Designing a minibinder against acylphosphatase

The target is acylphosphatase from Actinomycetota.

Target sequence: MSDSATGPAGSTTAVRLVVRGDVQGVGYRAAAGSRAQELGLVGWVRNEADGTVALHVEGPPEAVDEMVAWSRQGPSSASVEGVDEREAEPHGPSAFDVRA

Starting binder sequence: QRLYYIIYKIKNSPFPPFYREFPRFFSMSPEELARAAREGRVSKNFLTTLADMGLLTDEQVREFERNPEALLRLYEELRRRLR

The predicted pose of the binder on its target:
């Protein structure tokens, strides 16, 4: 068995996160982008009209778990009250996009 | 007061393009800025980070995406606010 070069491609998971709290206008999106890049994750982050921050995160399950854990804290300037997490379908973006 | 806090957080940010780009961006002359905008040398991610910090609105970033020449007006407004 095997060379692990192809195994990690089959170990991709995706989640959708919705972050509640005082989380807009406080650097949350930029910090999320930095953390995702450190973890080798792809996806996106954006502000929502209802005051929440939404994320789509794809990558190895351990890295995704670390990102979810991070999202519950965020940068020190944010006040996270909760994070709703759902399974998502991977759609294979090539990068992590911080959206306006 | 809020501006000082934002600058402090920028210096401690783990987002490398932002903490290196911020002082350079605000030291550009209007002519340098116009040239950089025309040549695509000012990133949307940098401007989105400024909006994420409350220095711009998301609509202003989307305006830049549609018309990079808007950057001069945004820069002048930002520079006035940071004085």
């Amino acid at each position: 068995m095997s060379d692990s070069a192809t195994g990690p491609a089959g170990s991709t998971t995706a989640v959708r996160l919705v972050v509640r709290g005082d989380v807009q206008g406080v650097g949350y999106r930029a910090a999320a982008g930095s953390r995702a890049q450190e973890l080798g994750l792809v996806g996106w982050v954006r502000n929502e009209a209802d005051g929440t921050v939404a994320l789509h995160v794809e990558g190895p399950p351990e890295a995704v778990d670390e990102m979810v854990a991070w999202s519950r804290q965020g940068p020190s300037s944010a006040s996270v009250e909760g994070v709703d997490e759902r399974e998502a379908e991977p759609h294979g973006p090539s990068a992590f996009d911080v959206r306006a | 007061q809020r501006l000082y806090y934002i600058i402090y957080k920028i210096k401690n940010s783990p987002f490398p393009p932002f903490y290196r780009e911020f002082p350079r961006f605000f030291s550009m002359s209007p002519e340098e800025l116009a040239r950089a905008a025309r040549e695509g040398r000012v990133s949307k991610n940098f401007l989105t980070t400024l909006a994420d910090m409350g220095l711009l609105t998301d609509e202003q970033v989307r305006e830049f995406e549609r018309n990079p020449e808007a950057l001069l007006r945004l820069y002048e407004e930002l520079r006035r606010r940071l004085r």

All structures and outcomes here are computed predictions, and none has been tested by experiment.

The first variant is D52E/V61I/R62K. Judged against the parent sequence, meaning the best design so far and at present the starting one, its predicted hold on the target is looser. In the parent, Asp52 on binder helix 4 forms a salt bridge with target Arg29 and hydrogen bonds with the target backbone from Val26 to Ala30. On binder helix 5, Val61 rests against target Ala100 and Arg62 grazes it. The variant cannot be placed reliably on the target, even though each substitution keeps the chemical class of its side chain.

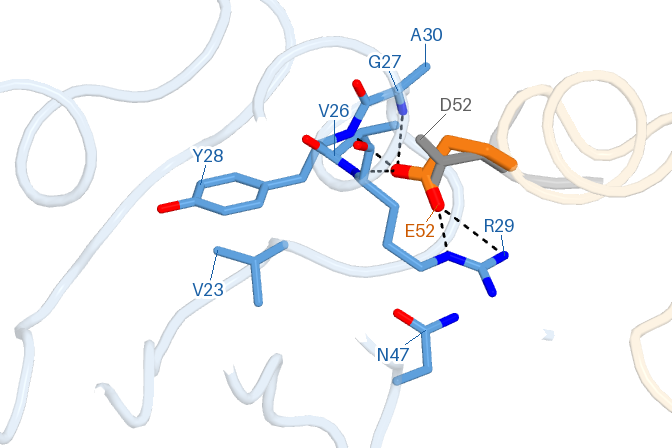
D52E is shown with the old side chain in gray, the new one in orange, and target residues including Val26, Gly27, Tyr28 and Arg29 in blue. The close-ups each come from a single predicted structure, whose polar contacts are dashed; the text counts only contacts that most of the models share.

For predicted binding to the target, F15D/D52R/D58E is detrimental. The parent's Phe15, in a loop, lightly touches target Ala30 and Ser34, while its Asp58, on helix 5, joins Asp52 in pairing with target Arg29. No dependable complex emerges for the variant. An arginine at position 52 could repel Arg29, though the other substitutions may also contribute.

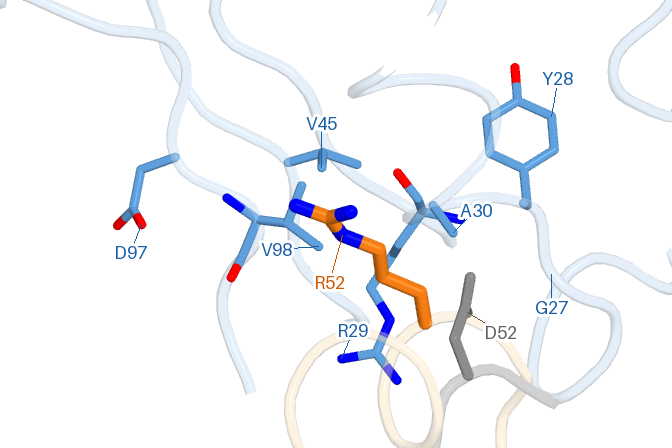
D52R is overlaid on the parent's pose, near target Gly27, Tyr28, Arg29 and Ala30.

What is modeled next is D52S/M53K, and it appears to impair binding. The variant's position on the target is uncertain. Serine lacks the charge that binder Asp52 offers target Arg29, and lysine adds a positive charge where binder Met53 only brushes target Gly25. Both plausibly make helix 4 a poorer partner for an arginine.

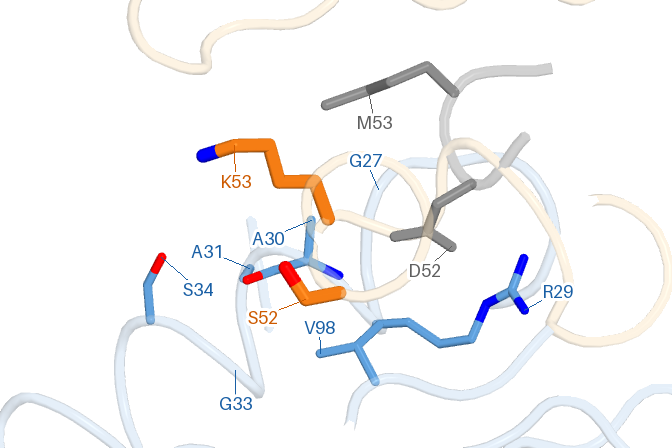
D52S/M53K is overlaid on the parent's pose, with target Gly27, Arg29, Ala30 and Ser34.

The D52N/M53T/D58E variant is built from the same parent and is predicted to be the weaker binder. Asparagine has nearly the shape of aspartate but cannot form the salt bridge from binder position 52 to target Arg29. That is a reasonable suspect, although with three substitutions and no trustworthy bound structure the cause stays open.

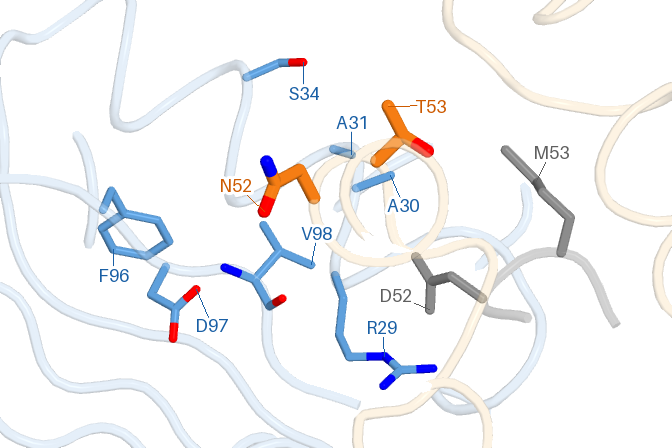
D52N/M53T is superimposed on the parent's pose, beside target Arg29, Ala30, Ala31 and Ser34.

The model suggests that D52T/D58N leaves affinity for the target lower than before. Both binder carboxylates that pair with target Arg29 become neutral groups, and no clear binding mode is found. A likely reading is that polar side chains alone do not make up for the lost negative charge.

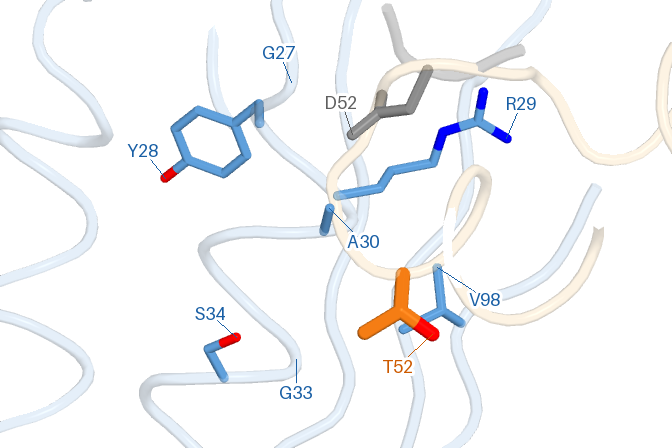
D52T is overlaid on the parent's pose, near target Gly27, Tyr28, Arg29 and Ala30.

Compared with the parent sequence, the R20E variant's computed hold is neither firmer nor looser. Position 20, on binder helix 2, makes no lasting contact with the target as either residue, which may be why reversing its charge is tolerated. Elsewhere, binder Lys44 gains a hydrogen bond to the backbone of target Val98, and binder Thr48 loses its packing against target Ala100. The parent stays as it is.

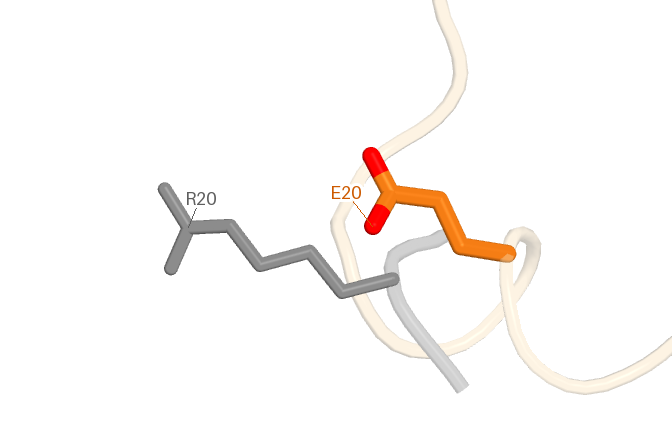
R20E is shown with no target residue near enough to draw.

In the prediction, T48Y/D52N is detrimental to binding. The parent's Thr48, on helix 4, sits against target Val98 and Ala100, whereas the variant has no reliable placement. Tyrosine may be too bulky there, but the simultaneous loss of the charge on binder Asp52 could account for the result by itself.

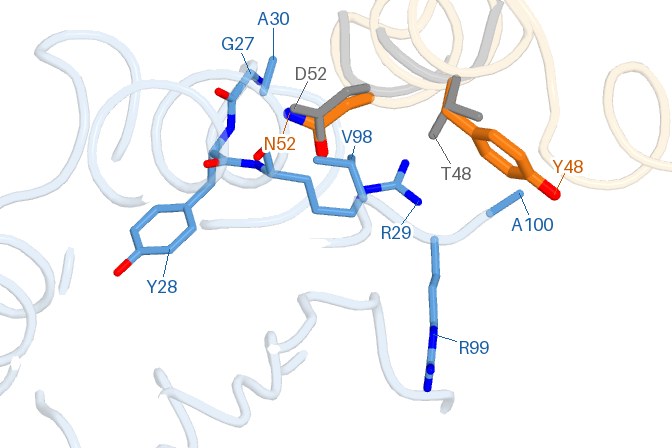
T48Y/D52N is laid onto the parent's pose, with target Gly27, Arg29, Val98 and Ala100.

Modeled in this case is F15V/A51T, which appears to weaken binding. In the parent, Phe15 skims target Ala30 and Ser34, and Ala51 on helix 4 just reaches target Arg29. Such light contacts explain little, and the variant's own are uncertain. Losing an aromatic ring or putting a β-branched residue into a helix might each carry a cost.

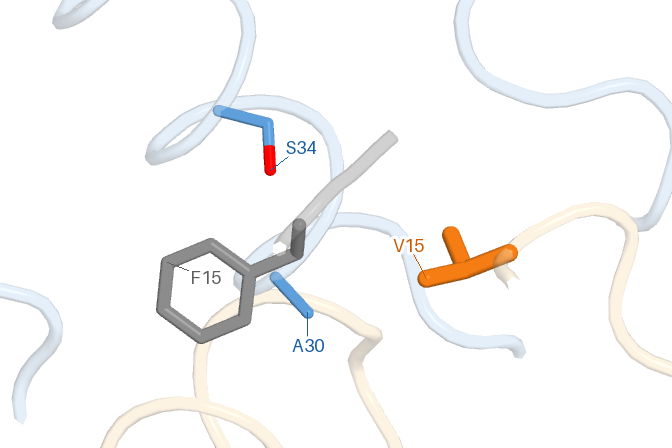
F15V is overlaid on the parent's pose, beside target Ala30 and Ser34.

Built from the parent sequence, Y5N/D58W is expected to be the weaker binder. Binder Tyr5, on helix 1, has no persistent target contact, while binder Asp58 pairs with target Arg29 and lies against Ala100. No convincing complex is obtained. Tryptophan cannot keep that salt bridge, and asparagine at position 5 might separately disturb the binder's fold.

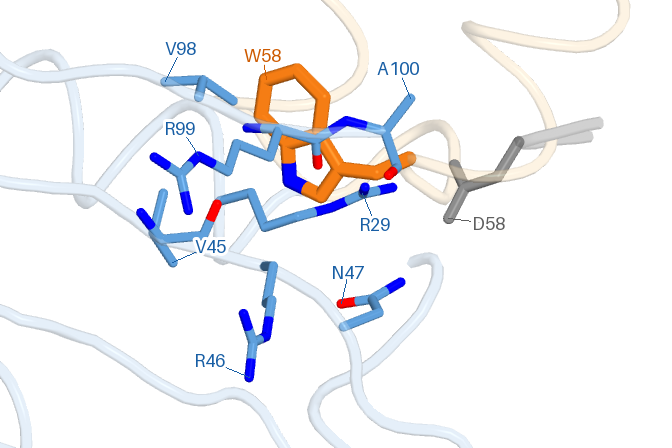
D58W is superimposed on the parent's pose, near target Arg29, Asn47 and Ala100.

According to the model, P14Q/A51Y leaves affinity lower than before. The parent's loop residue Pro14 makes only glancing contact with target Ser34, as its Ala51 does with target Arg29. The variant cannot be positioned with confidence, so a more flexible loop and crowding near Arg29 are only possible explanations.

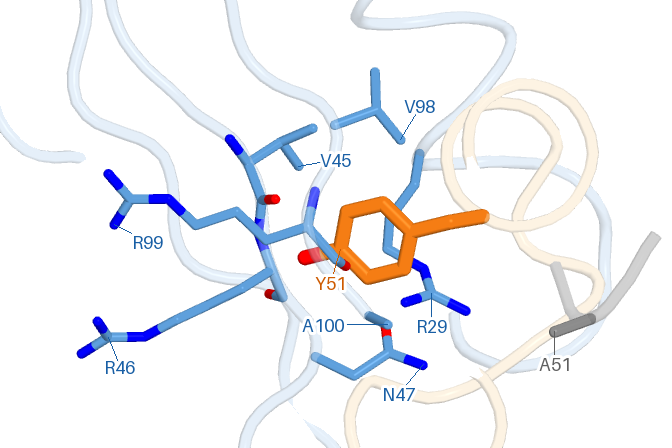
A51Y is overlaid on the parent's pose, with target Arg29, Val45, Asn47 and Val98.

Judged against the parent sequence, the F18Y/N45A/T48V variant's predicted hold is much firmer. On binder helix 4, Ala45 packs against target Val98, which Asn45 only grazed. Binder Val48 keeps threonine's contacts with target Val98 and Ala100 and adds Arg29. On binder helix 2, Tyr18 just reaches target Ala30, where phenylalanine had no steady contact. Small nonpolar side chains plausibly suit the Val98 and Ala100 patch because they bury no polar group, although no single substitution can be credited.

The binder also shifts. Its Pro14, Phe15 and Asp52 now lie against target Ser77, Val26 and Gly25, respectively. Asp52 gives up its main-chain hydrogen bond with target Gly27, along with its packing on target Arg29 and its hydrogen bond to that residue's backbone. This variant becomes the parent sequence.

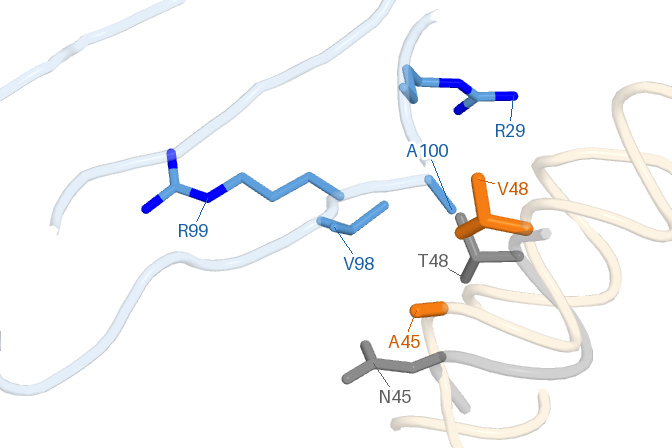
N45A/T48V is shown with target Arg29, Val98, Arg99 and Ala100.

For computed binding, P17V/R62M is strongly detrimental. In the new parent, Arg62 lies against target Ala100 and hydrogen bonds to its backbone, while Pro17 on helix 2 brushes target Ser34. The variant has no well-defined bound position. A methionine side chain cannot donate that hydrogen bond, which may matter, though replacing the proline could also reshape the binder.

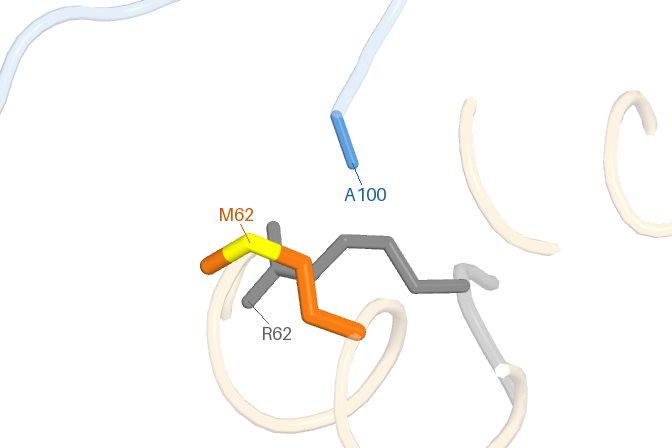
R62M is shown beside target Ala100.

When I6L/T49L is modeled, it appears to enhance binding. Leu49 on binder helix 4 packs against target Ala30, which threonine scarcely reached, while position 6 on helix 1 has no steady target contact before or after. Binder Phe15 gains packing with target Pro75 and binder Tyr18 with Ala30, as binder Pro14 loses its packing with target Ser77. Better nonpolar coverage of Ala30 is a plausible explanation, but an effect of Leu6 on the fold is not excluded. Both substitutions are carried forward.

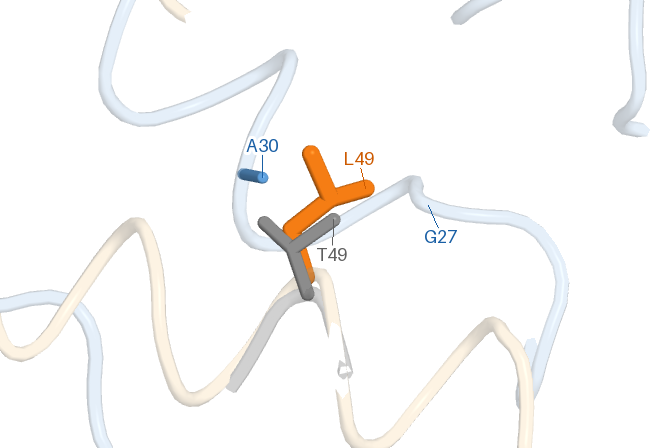
T49L is shown with target Gly27 and Ala30.

The F15I/R62Y variant, made from this updated parent, is predicted to be a far weaker binder. The parent's Phe15 nestles against target Gly27, Ala31 and Pro75, and its Arg62 bonds to the backbone of target Ala100. Neither replacement keeps a steady target contact. The binder moves, gaining contacts from Val48 to target Arg99 and from the Asp52 backbone to target Val26 and Gly27. However, its Lys44, Ala45 and Val48 lose their respective interactions with target Asp97, Val98 and Arg29. The phenyl ring, the arginine or both may help hold the binder in register.

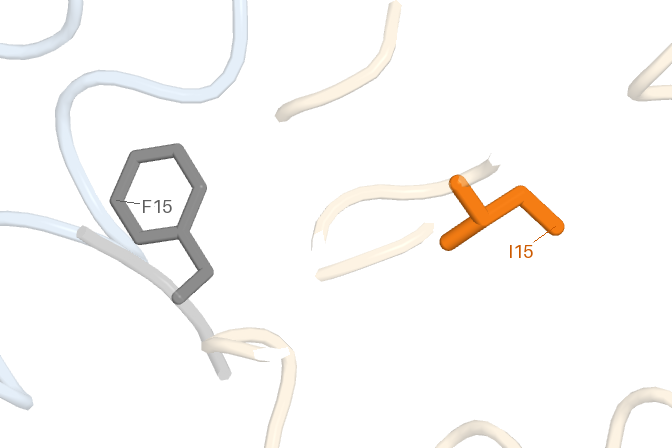
F15I is shown with the parent binder laid onto the new pose and no target residue close enough to draw.

The model suggests that Y75R leaves affinity higher than before. Neither tyrosine nor arginine at this site on binder helix 6 makes a lasting contact with the target, so the contacts do not explain the gain. Y75R joins the parent sequence.

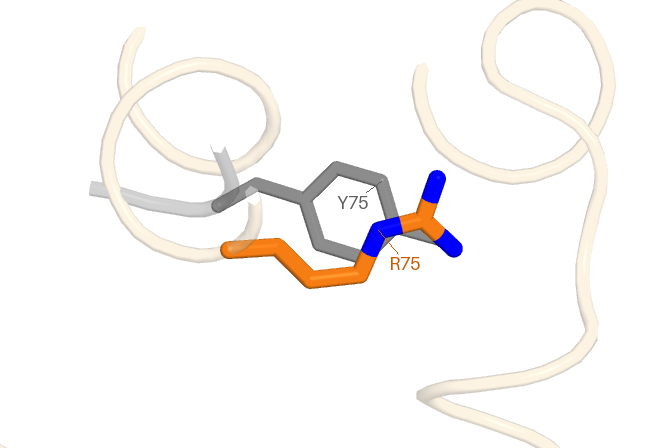
Y75R is shown without target residues, none being close enough to draw.

Relative to that parent, the K44T variant's modeled hold is looser. Lys44 on binder helix 4 forms a salt bridge with target Asp97 and a hydrogen bond to the Val98 backbone, whereas threonine only skims target Val98 and Arg99. Binder Tyr18 loses its packing on target Ala30, and target Ala100 loses both the packing of binder Val48 and the hydrogen bond from binder Arg62. New hydrogen bonds from binder Asp58 to target Asn47 and from binder Glu65 to the Ala100 backbone apparently do not compensate. Lysine's reach and charge seem to matter, and it is retained.

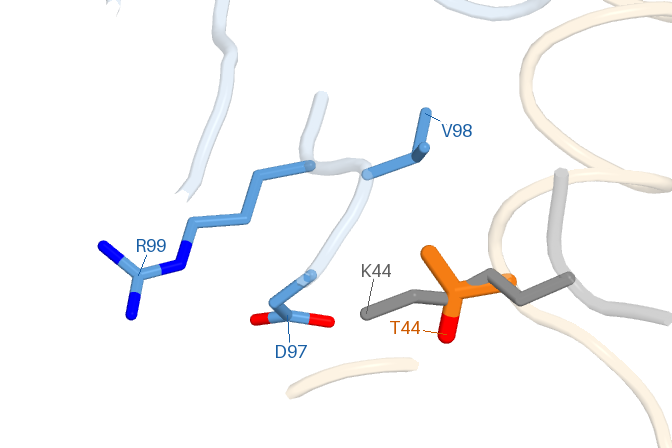
K44T is shown with target Asp97, Val98 and Arg99.

For predicted binding, R20E/P23V is beneficial. Both positions lie on binder helix 2 and have no steady target contact in either form, so the interface offers no explanation. Replacing a proline can regularize a helix, and R20E alone was neutral earlier, but that was in a different parent and P23V is not tested separately. The pair is carried forward.

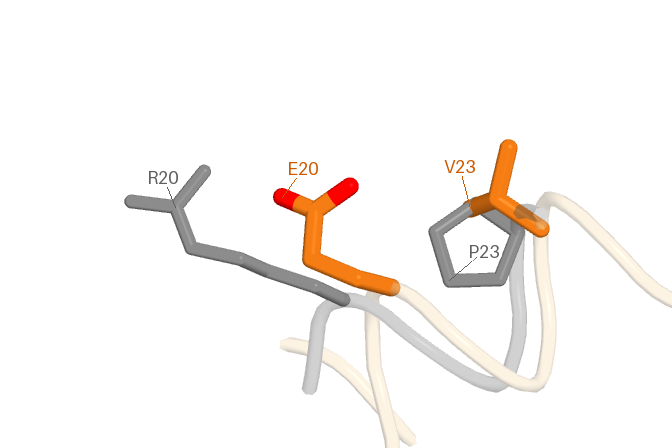
R20E/P23V is shown with no target residue within drawing distance.

What is modeled here is D52E alone, and it appears to impair binding severely. The parent's Asp52 lies against target Gly25 and Gly27, hydrogen bonds to the Gly27 backbone and pairs with Arg29. Glutamate keeps all of this, adding packing on target Arg29 and hydrogen bonds to the backbone of Tyr28, Arg29 and Ala30. The contacts therefore do not explain the loss. The longer side chain might pay a price in strain or lost flexibility, and a richer set of contacts need not mean a better design.

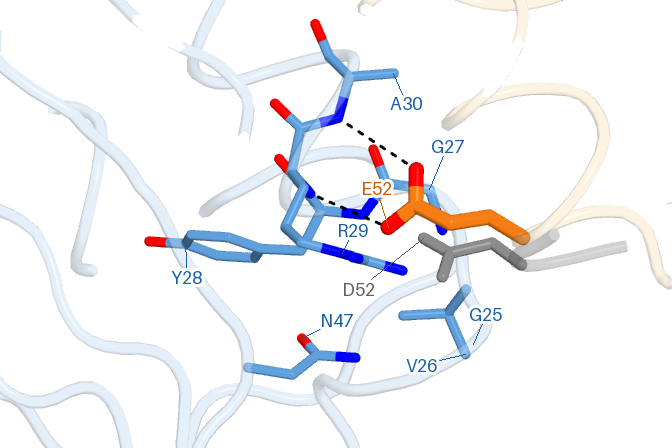
D52E is shown with target Gly25 through Ala30 and Asn47.

The K44V/D52T variant comes from the same parent and is computed to be much the weaker binder. It removes the binder charges that pair with target Asp97 and Arg29, and no reliable complex results. Losing these salt bridges is a likely cause, consistent with earlier substitutions at both positions, though their shares cannot be separated.

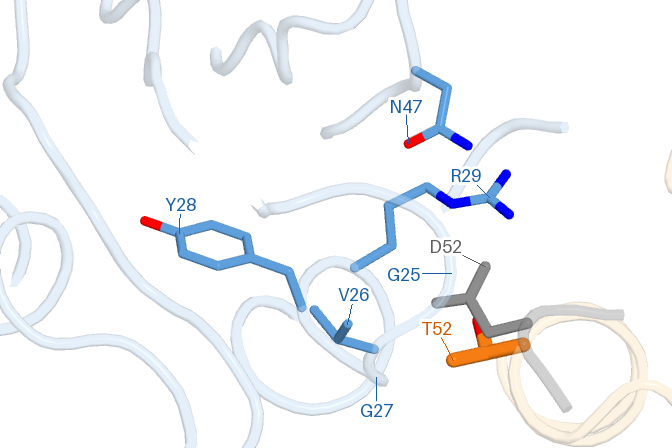
D52T is shown with target Gly25 through Arg29 and Asn47.

The best design overall is thus the parent sequence reached with R20E/P23V, which differs from the start by I6L/F18Y/R20E/P23V/N45A/T48V/T49L/Y75R. It is predicted to bind far better than the starting design, and its interface is modeled with confidence.

Final binder sequence: QRLYYLIYKIKNSPFPPYYEEFVRFFSMSPEELARAAREGRVSKAFLVLLADMGLLTDEQVREFERNPEALLRLREELRRRLR

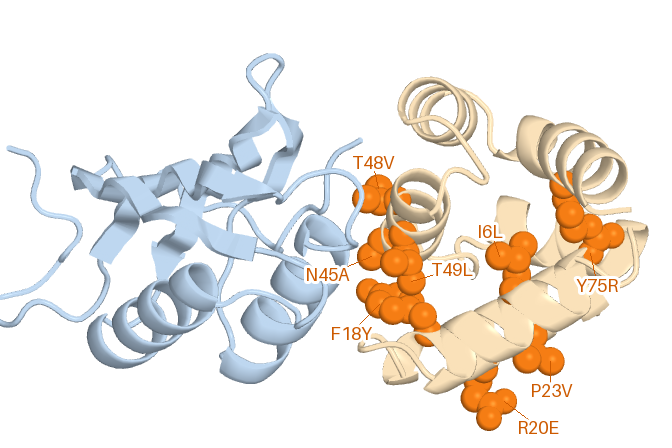
The whole final complex is shown with the target in pale blue, the binder in pale orange and the side chains that differ from the start as orange spheres.

Against this target, the predictions favor a nonpolar helical face bordered by well-placed charges. Binder position 52 is best as aspartate, lying against the target's Gly25 to Gly27 loop and pairing with Arg29 alongside binder Asp58. Lysine is favored at binder position 44, where it reaches target Asp97, and arginine at 62, where it bonds to the backbone of target Ala100. The evidence for positions 58 and 62 comes only from combined substitutions.

For packing, the favored designs place the binder's compact Ala45, Val48 and Val61 over the target's Val98 and Ala100 patch, its Leu49 and Tyr18 on target Ala30, and the ring of its Phe15 against target Gly27, Ala31 and Pro75. Substitutions outside the interface, such as Y75R, can also improve predicted binding. The predictions disfavor every tested variant that replaces Asp52, even with glutamate, as well as those that shorten and neutralize Lys44. Less conclusively, since other substitutions came along, they also argue against enlarging Ala51 or giving up Phe15, Asp58 or Arg62.